The target is the arsenic resistance operon repressor from Bacillota.

Target sequence: MRKIEIYEPAGCASGFCDPAIEKDLLRMEHLVQDLRERGVSISRYNIIDDGPAFLANEAVKTALVEDGVEALPFIVVEGKLESKGEYPTDLEFAKWAGLPWSDLANYANIEKRANALAVEGTESGCGKCG

Starting nanobody, numbered sequentially along the chain: EVQLVESGGGLVKPGGSLRLSCAASGFTFSTYGMAWFRQAPGKEREFVSKISTNGSTYYADSVKGRFTISRDNAKNSLYLQMNSLRAEDTAVYYCARWNRYSPSGGGIWGQGTLVTVSS

Modelled complex:
Amino acid sequence: MRKIEIYEPAGCASGFCDPAIEKDLLRMEHLVQDLRERGVSISRYNIIDDGPAFLANEAVKTALVEDGVEALPFIVVEGKLESKGEYPTDLEFAKWAGLPWSDLANYANIEKRANALAVEGTESGCGKCG
Amino acid sequence: EVQLVESGGGLVKPGGSLRLSCAASGFTFSTYGMAWFRQAPGKEREFVSKISTNGSTYYADSVKGRFTISRDNAKNSLYLQMNSLRAEDTAVYYCARWNRYSPSGGGIWGQGTLVTVSS
């Protein structure tokens, strides 16, 4: 299984958070817990608390200089920066982790159900982006 | 320098089709989600479609089933296939580099390409 590192922005102010950001952070808490229980190596670094980690990774440091903090989160897989500017789907994380295809099918089904429910509950394009 | 250059706009009759292209440069295209926005005369810019780095696609309700977003990372290019065009699709279409948490979902966008749907 491959190593995943998530380099994250400062996050929400206490008690006041854009619902989209809060939803993404909640999803990430559950996903990271699930993948760790499966034996996946996942590290989460926050730019406020974990500055040295941001500087220690050359791809992350370069991306910060070139794109700025507003391009966070960065997703790094086996040392390669794979994604900027959003939290990828659970299925994409499972694929990067190198999980068996049977596990990927489960994540794909969960993603389809979540997207169907989100579309049914909200029809705004931006409300379900990322 | 980050650049996004749209092309492929033009005049088309209702029911017709157009394919928009966006050439990207100055950044690592494959690591960003990409989006199309549009702005009709006298109206605010609105979201049209987004494609994530993993290939997942999202559409505004007004274009679902008619528009298809795609990307080619080897060519640093984003596309929008627009079918069954309607008069209300008339707008300047903008390519944007997606950032989930920037205002309006896009902080960098191009000059736009005009699409006119008229008899």

All structures and outcomes below are computed predictions that have not been tested experimentally.

## Design 1: N54G

N54G is expected to enhance affinity over the starting nanobody. In CDR2, Asn54 hydrogen-bonds to target Thr89 and rests against Glu92, whereas glycine bonds to Glu92 through its backbone. Binder Ser56 also gains a bond to target Glu92, and binder Thr53 meets target Ser83, suggesting that the loop settles closer. This design becomes the reference, on which further mutations are built.

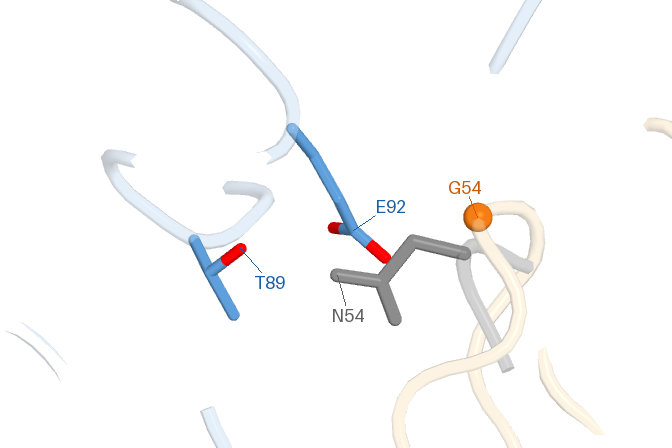
N54G near target Thr89 and Glu92, with the old residue in gray, the new in orange and target residues in blue. These views use one predicted model apiece and draw its polar contacts as dashes; a bond that most other predictions lack is treated as absent in the text.

## Design 2: T53S

With T53S, the nanobody is more likely to bind, by the model. Thr53 only leans on target Ser83; the smaller serine hydrogen-bonds to both Ser83 and the Glu82 backbone. Binder Gly54 loses its bond to target Glu92, but a better-placed hydroxyl appears to outweigh this. The mutation is carried forward.

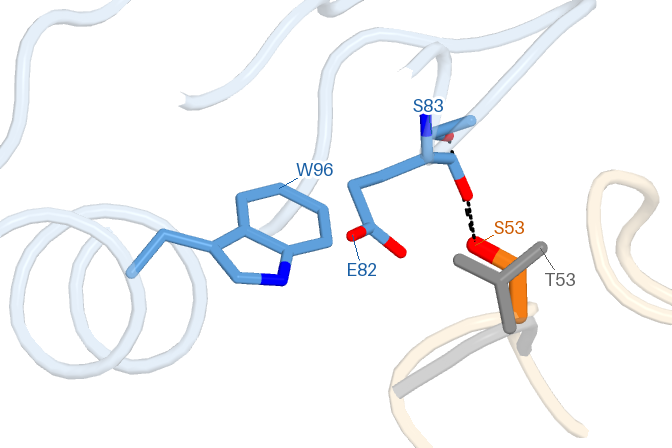
T53S beside target Glu82, Ser83 and Trp96.

## Design 3: S56T+Y58W

The pair S56T+Y58W is expected to enhance affinity. Binder position 56 keeps a hydroxyl and its hydrogen bond to target Glu92, while the aromatic ring at 58 switches from target Asn115 to Thr89. The broader indole may fit better, or threonine may steady the loop, but their contributions cannot be separated. Both join the reference.

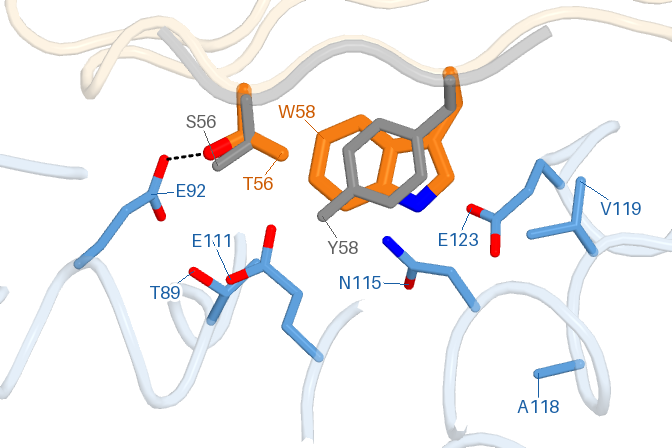
S56T+Y58W with target residues including Thr89, Glu92 and Asn115.

## Design 4: T31R+P103Q

By the model, T31R+P103Q makes binding far less likely. In CDR1, Arg31 keeps threonine's backbone bond to target Lys84 and adds a salt bridge to Glu82, but approaches the target's positively charged Lys80. Hydrogen bonds from binder Ser53 to the target Glu82 backbone and from binder Trp98 to target Glu86 disappear. Binder position 103 has no stable contact either way, although proline may shape CDR3. Either mutation could be responsible, and neither is kept.

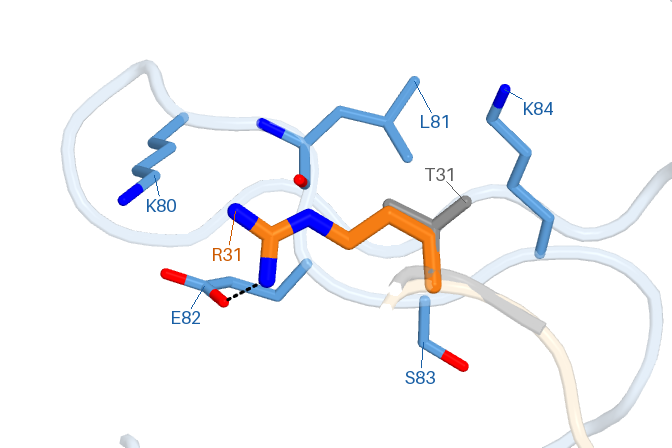
T31R alongside target residues Lys80 to Lys84.

## Design 5: W58T+W98R

W58T+W98R is expected to reduce affinity sharply. Binder position 58 gives up its packing on target Thr89. In CDR3, Arg98 replaces tryptophan's hydrogen bond and packing at target Glu86 with salt bridges to Glu86 and Glu123, but the nanobody shifts and its Lys50 loses its own bridge to Glu86. Arginine may compete for an acid that is already paired, though the lost ring at 58 could matter too. The reference stands.

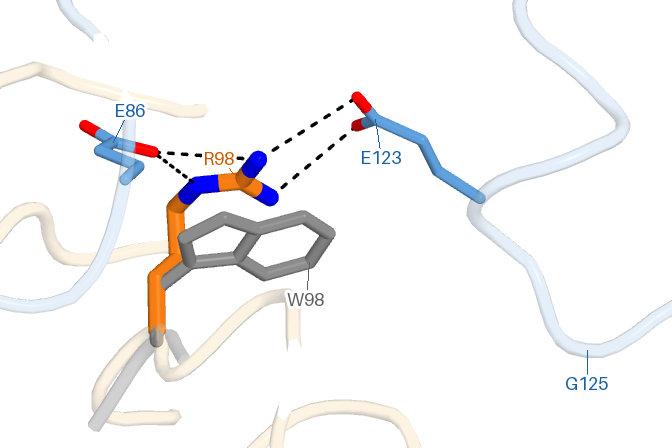
W98R near target Glu86, Glu123 and Gly125.

## Design 6: W98P

W98P leaves the nanobody much less likely to bind, by the model. Proline only grazes target Gly85 and cannot donate tryptophan's hydrogen bond to Glu86. The binder moves, its Lys50 loses the salt bridge, and new bonds from its Ser53 to target Glu86 do not compensate. Both the missing indole and a constrained backbone may contribute. Trp98 is retained.

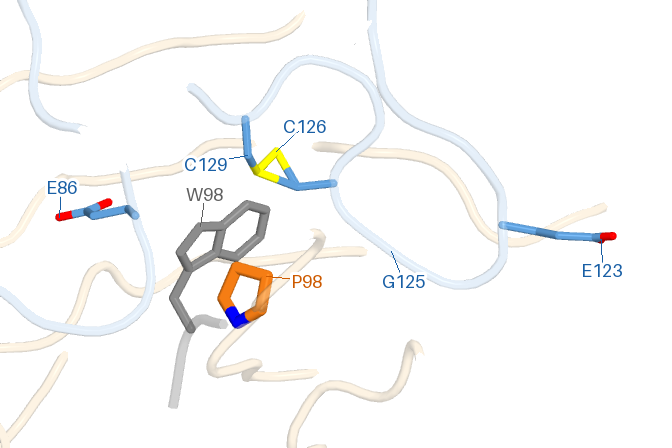
W98P with target residues including Glu86, Glu123 and Gly125.

## Design 7: R100G

A large reduction in affinity is expected from R100G. Glycine preserves the backbone bond to target Gly85 but loses arginine's salt bridge to Asp24 and its packing against Glu86. The binder shifts, suggesting that this side chain helps to anchor CDR3. The reference is unchanged.

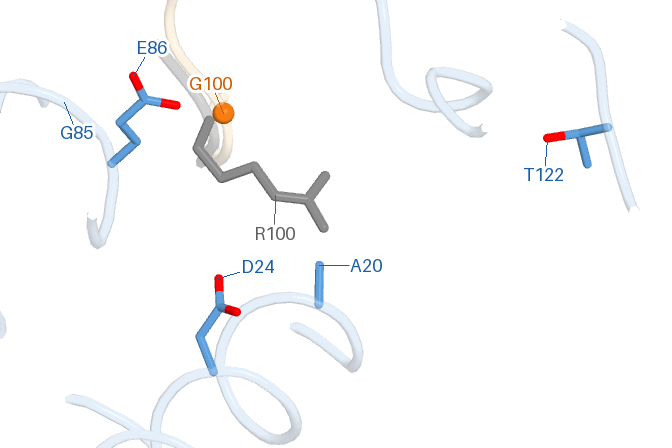
R100G among target residues including Asp24, Gly85 and Glu86.

## Design 8: Y32E

The model makes Y32E far less likely to bind. Binder Tyr32 hydrogen-bonds to target Asp67 and lies against Asp67 and Lys84. Glutamate removes the ring and would plausibly repel Asp67, although the variant cannot be placed reliably enough to show this. It is set aside.

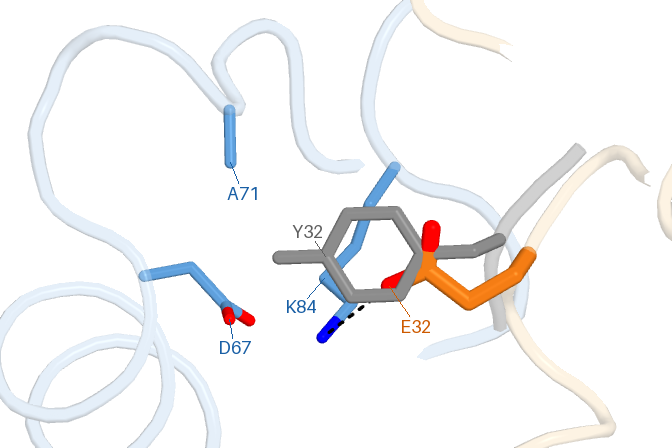
Y32E near target Asp67, Ala71 and Lys84.

## Design 9: W98K+N99E

Together, W98K+N99E are expected to reduce affinity greatly. In the reference, Trp98 bonds to target Glu86 and binder Asn99 to the target Glu70 backbone; the variant has no dependable predicted arrangement. Losing the indole and adding an acid near an acidic surface could each be costly. Neither mutation is adopted.

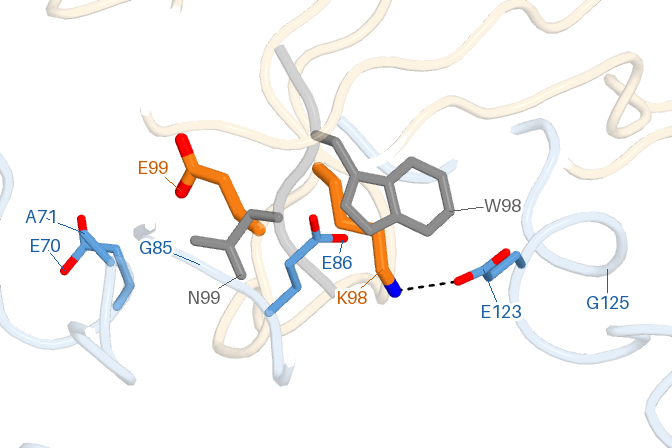
W98K+N99E with target residues including Glu70, Gly85 and Glu86.

## Design 10: S52D+R100K

With S52D+R100K, binding is much less likely, by the model. Lys100 retains arginine's links to target Asp24 and Gly85, but not its packing on Glu86. Binder Asp52 loses serine's hydrogen bond to target Glu92, which may repel it. The nanobody shifts, and its Ser53 and Thr56 each lose a hydrogen bond. The cost of lysine alone is unknown, and the reference remains.

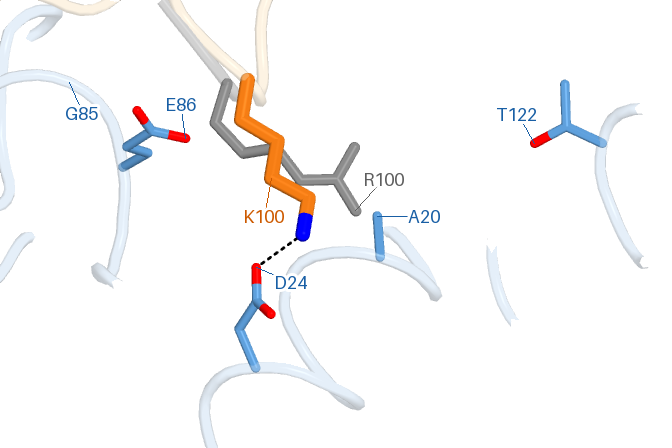
R100K near target Asp24, Gly85 and Glu86.

## Design 11: S104G

S104G is expected to leave affinity about the same. Binder Ser104 has no consistent partner, and glycine only brushes target Ser124, Gly125 and Cys126. Binder Phe47 and Trp58 gain contacts with target Gly125 and Lys128, respectively, but touching this terminal stretch seems to add little. The reference keeps serine.

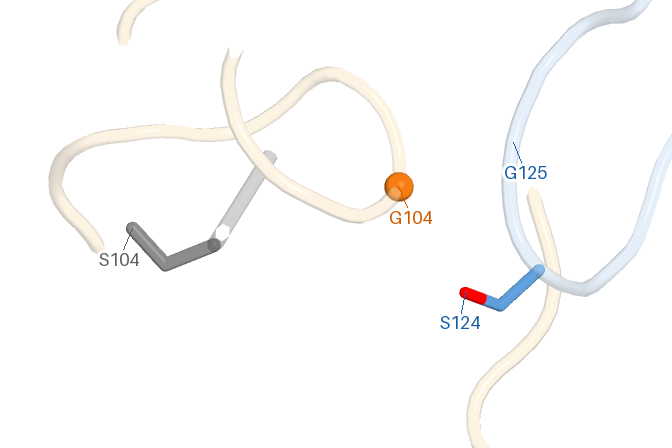
S104G near target Ser124 and Gly125, with the old binder overlaid on the new pose.

## Design 12: N99A

N99A is expected to reduce affinity. Alanine cannot make asparagine's hydrogen bond to the target Glu70 backbone and only skims Glu70 and Gly85. Binder Ser53 also loses its bond to target Glu82, and binder Tyr101 its packing on target Asp24, so Asn99 may help seat the wider interface. The mutation is dropped.

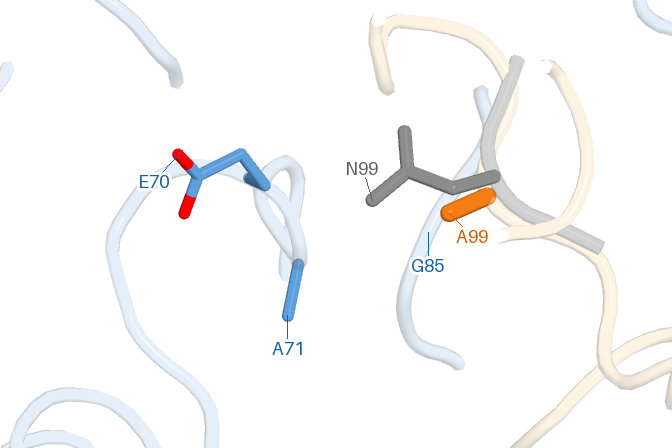
N99A beside target Glu70, Ala71 and Gly85.

## Design 13: T56L+Y101V

By the model, T56L+Y101V is far less likely to bind. Leucine lacks the hydroxyl that links Thr56 to target Glu92. Valine replaces binder Tyr101, which nestles against target Ile21, Asp24, Pro73 and Tyr87 and hydrogen-bonds to Asp24. The variant's placement is uncertain, and either loss could contribute. The reference holds.

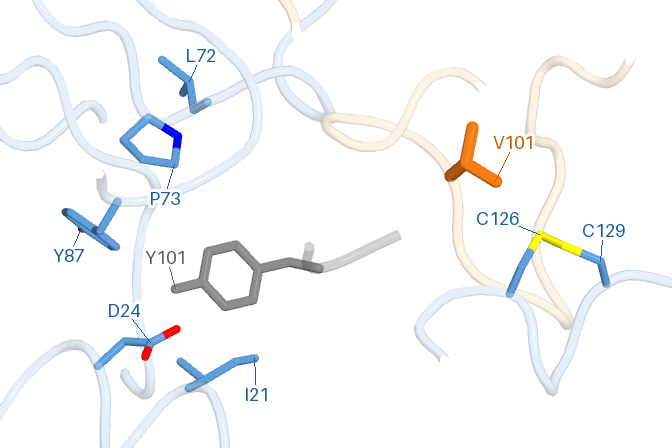
Y101V overlaid on the reference pose, with target residues including Ile21, Asp24, Pro73 and Tyr87.

## Design 14: S53L

For S53L, the expected reduction in affinity is large. Leucine cannot reproduce serine's hydrogen bonds to target Glu82 and Ser83, and no reliable complex emerges. Since serine also outperforms threonine, this site probably suits a small polar side chain. Ser53 stays.

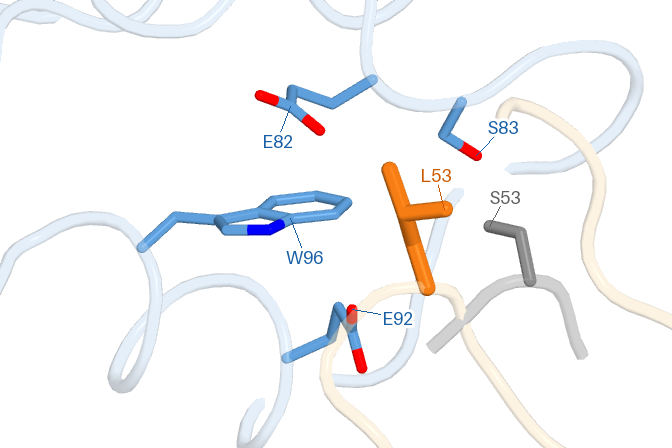
S53L among target Glu82, Ser83, Glu92 and Trp96.

## Design 15: Y101F

Y101F makes the nanobody less likely to bind, by the model. Phenylalanine still lies against target Ile21, Pro73 and Tyr87, but loses both the hydrogen bond and the packing with Asp24. Because only the hydroxyl is removed, that polar contact appears to add to what the ring provides. Tyrosine is kept.

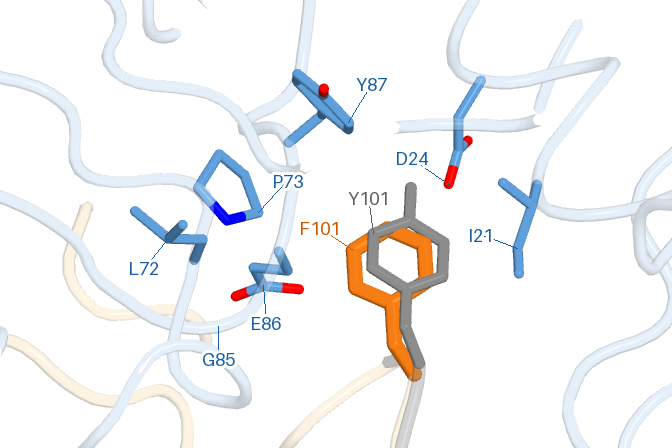
Y101F with target residues including Ile21, Asp24, Pro73 and Tyr87.

## Overall comparison

The best is design 3, which carries T53S+N54G+S56T+Y58W. Its interface is confidently predicted, and by the model it is far more likely to bind than the starting nanobody.

Final sequence: EVQLVESGGGLVKPGGSLRLSCAASGFTFSTYGMAWFRQAPGKEREFVSKISSGGTTWYADSVKGRFTISRDNAKNSLYLQMNSLRAEDTAVYYCARWNRYSPSGGGIWGQGTLVTVSS

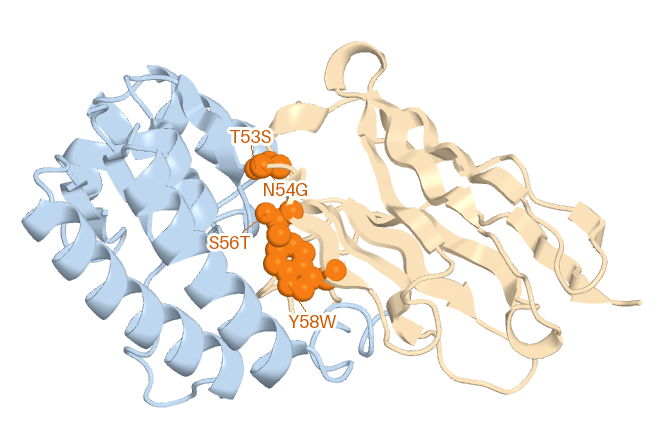
The final complex, with the target in pale blue, the binder in pale orange and side chains that differ from the start as orange spheres.

The predictions favor a binder that meets this largely acidic surface with well-placed hydrogen-bond donors and aromatic rings. In CDR3, that means Trp98 at target Glu86, Asn99 at the target Glu70 backbone, and Arg100 and Tyr101 sharing target Asp24, with the tyrosine ring against target Ile21, Pro73 and Tyr87. In CDR1, Thr31 pairs with the backbone of target Lys84, and Tyr32 offers a ring and hydroxyl to target Asp67.

In CDR2, they favor small residues: serine at 53 against the target's Glu82 and Ser83 strand, and glycine at 54. The best design also has hydroxyls at 52 and 56 for target Glu92, Lys50 for target Glu86 and Trp58 for target Thr89, although no single mutation tests these.

The predictions disfavor bulk at binder position 53 and removal of the rings or side-chain donors from 98 to 101. Acids facing target acids also fare poorly, as do designs with added positive charge at 31 or 98, though most of this evidence comes from paired mutations. A new salt bridge need not improve predicted affinity when existing contacts are lost along with it.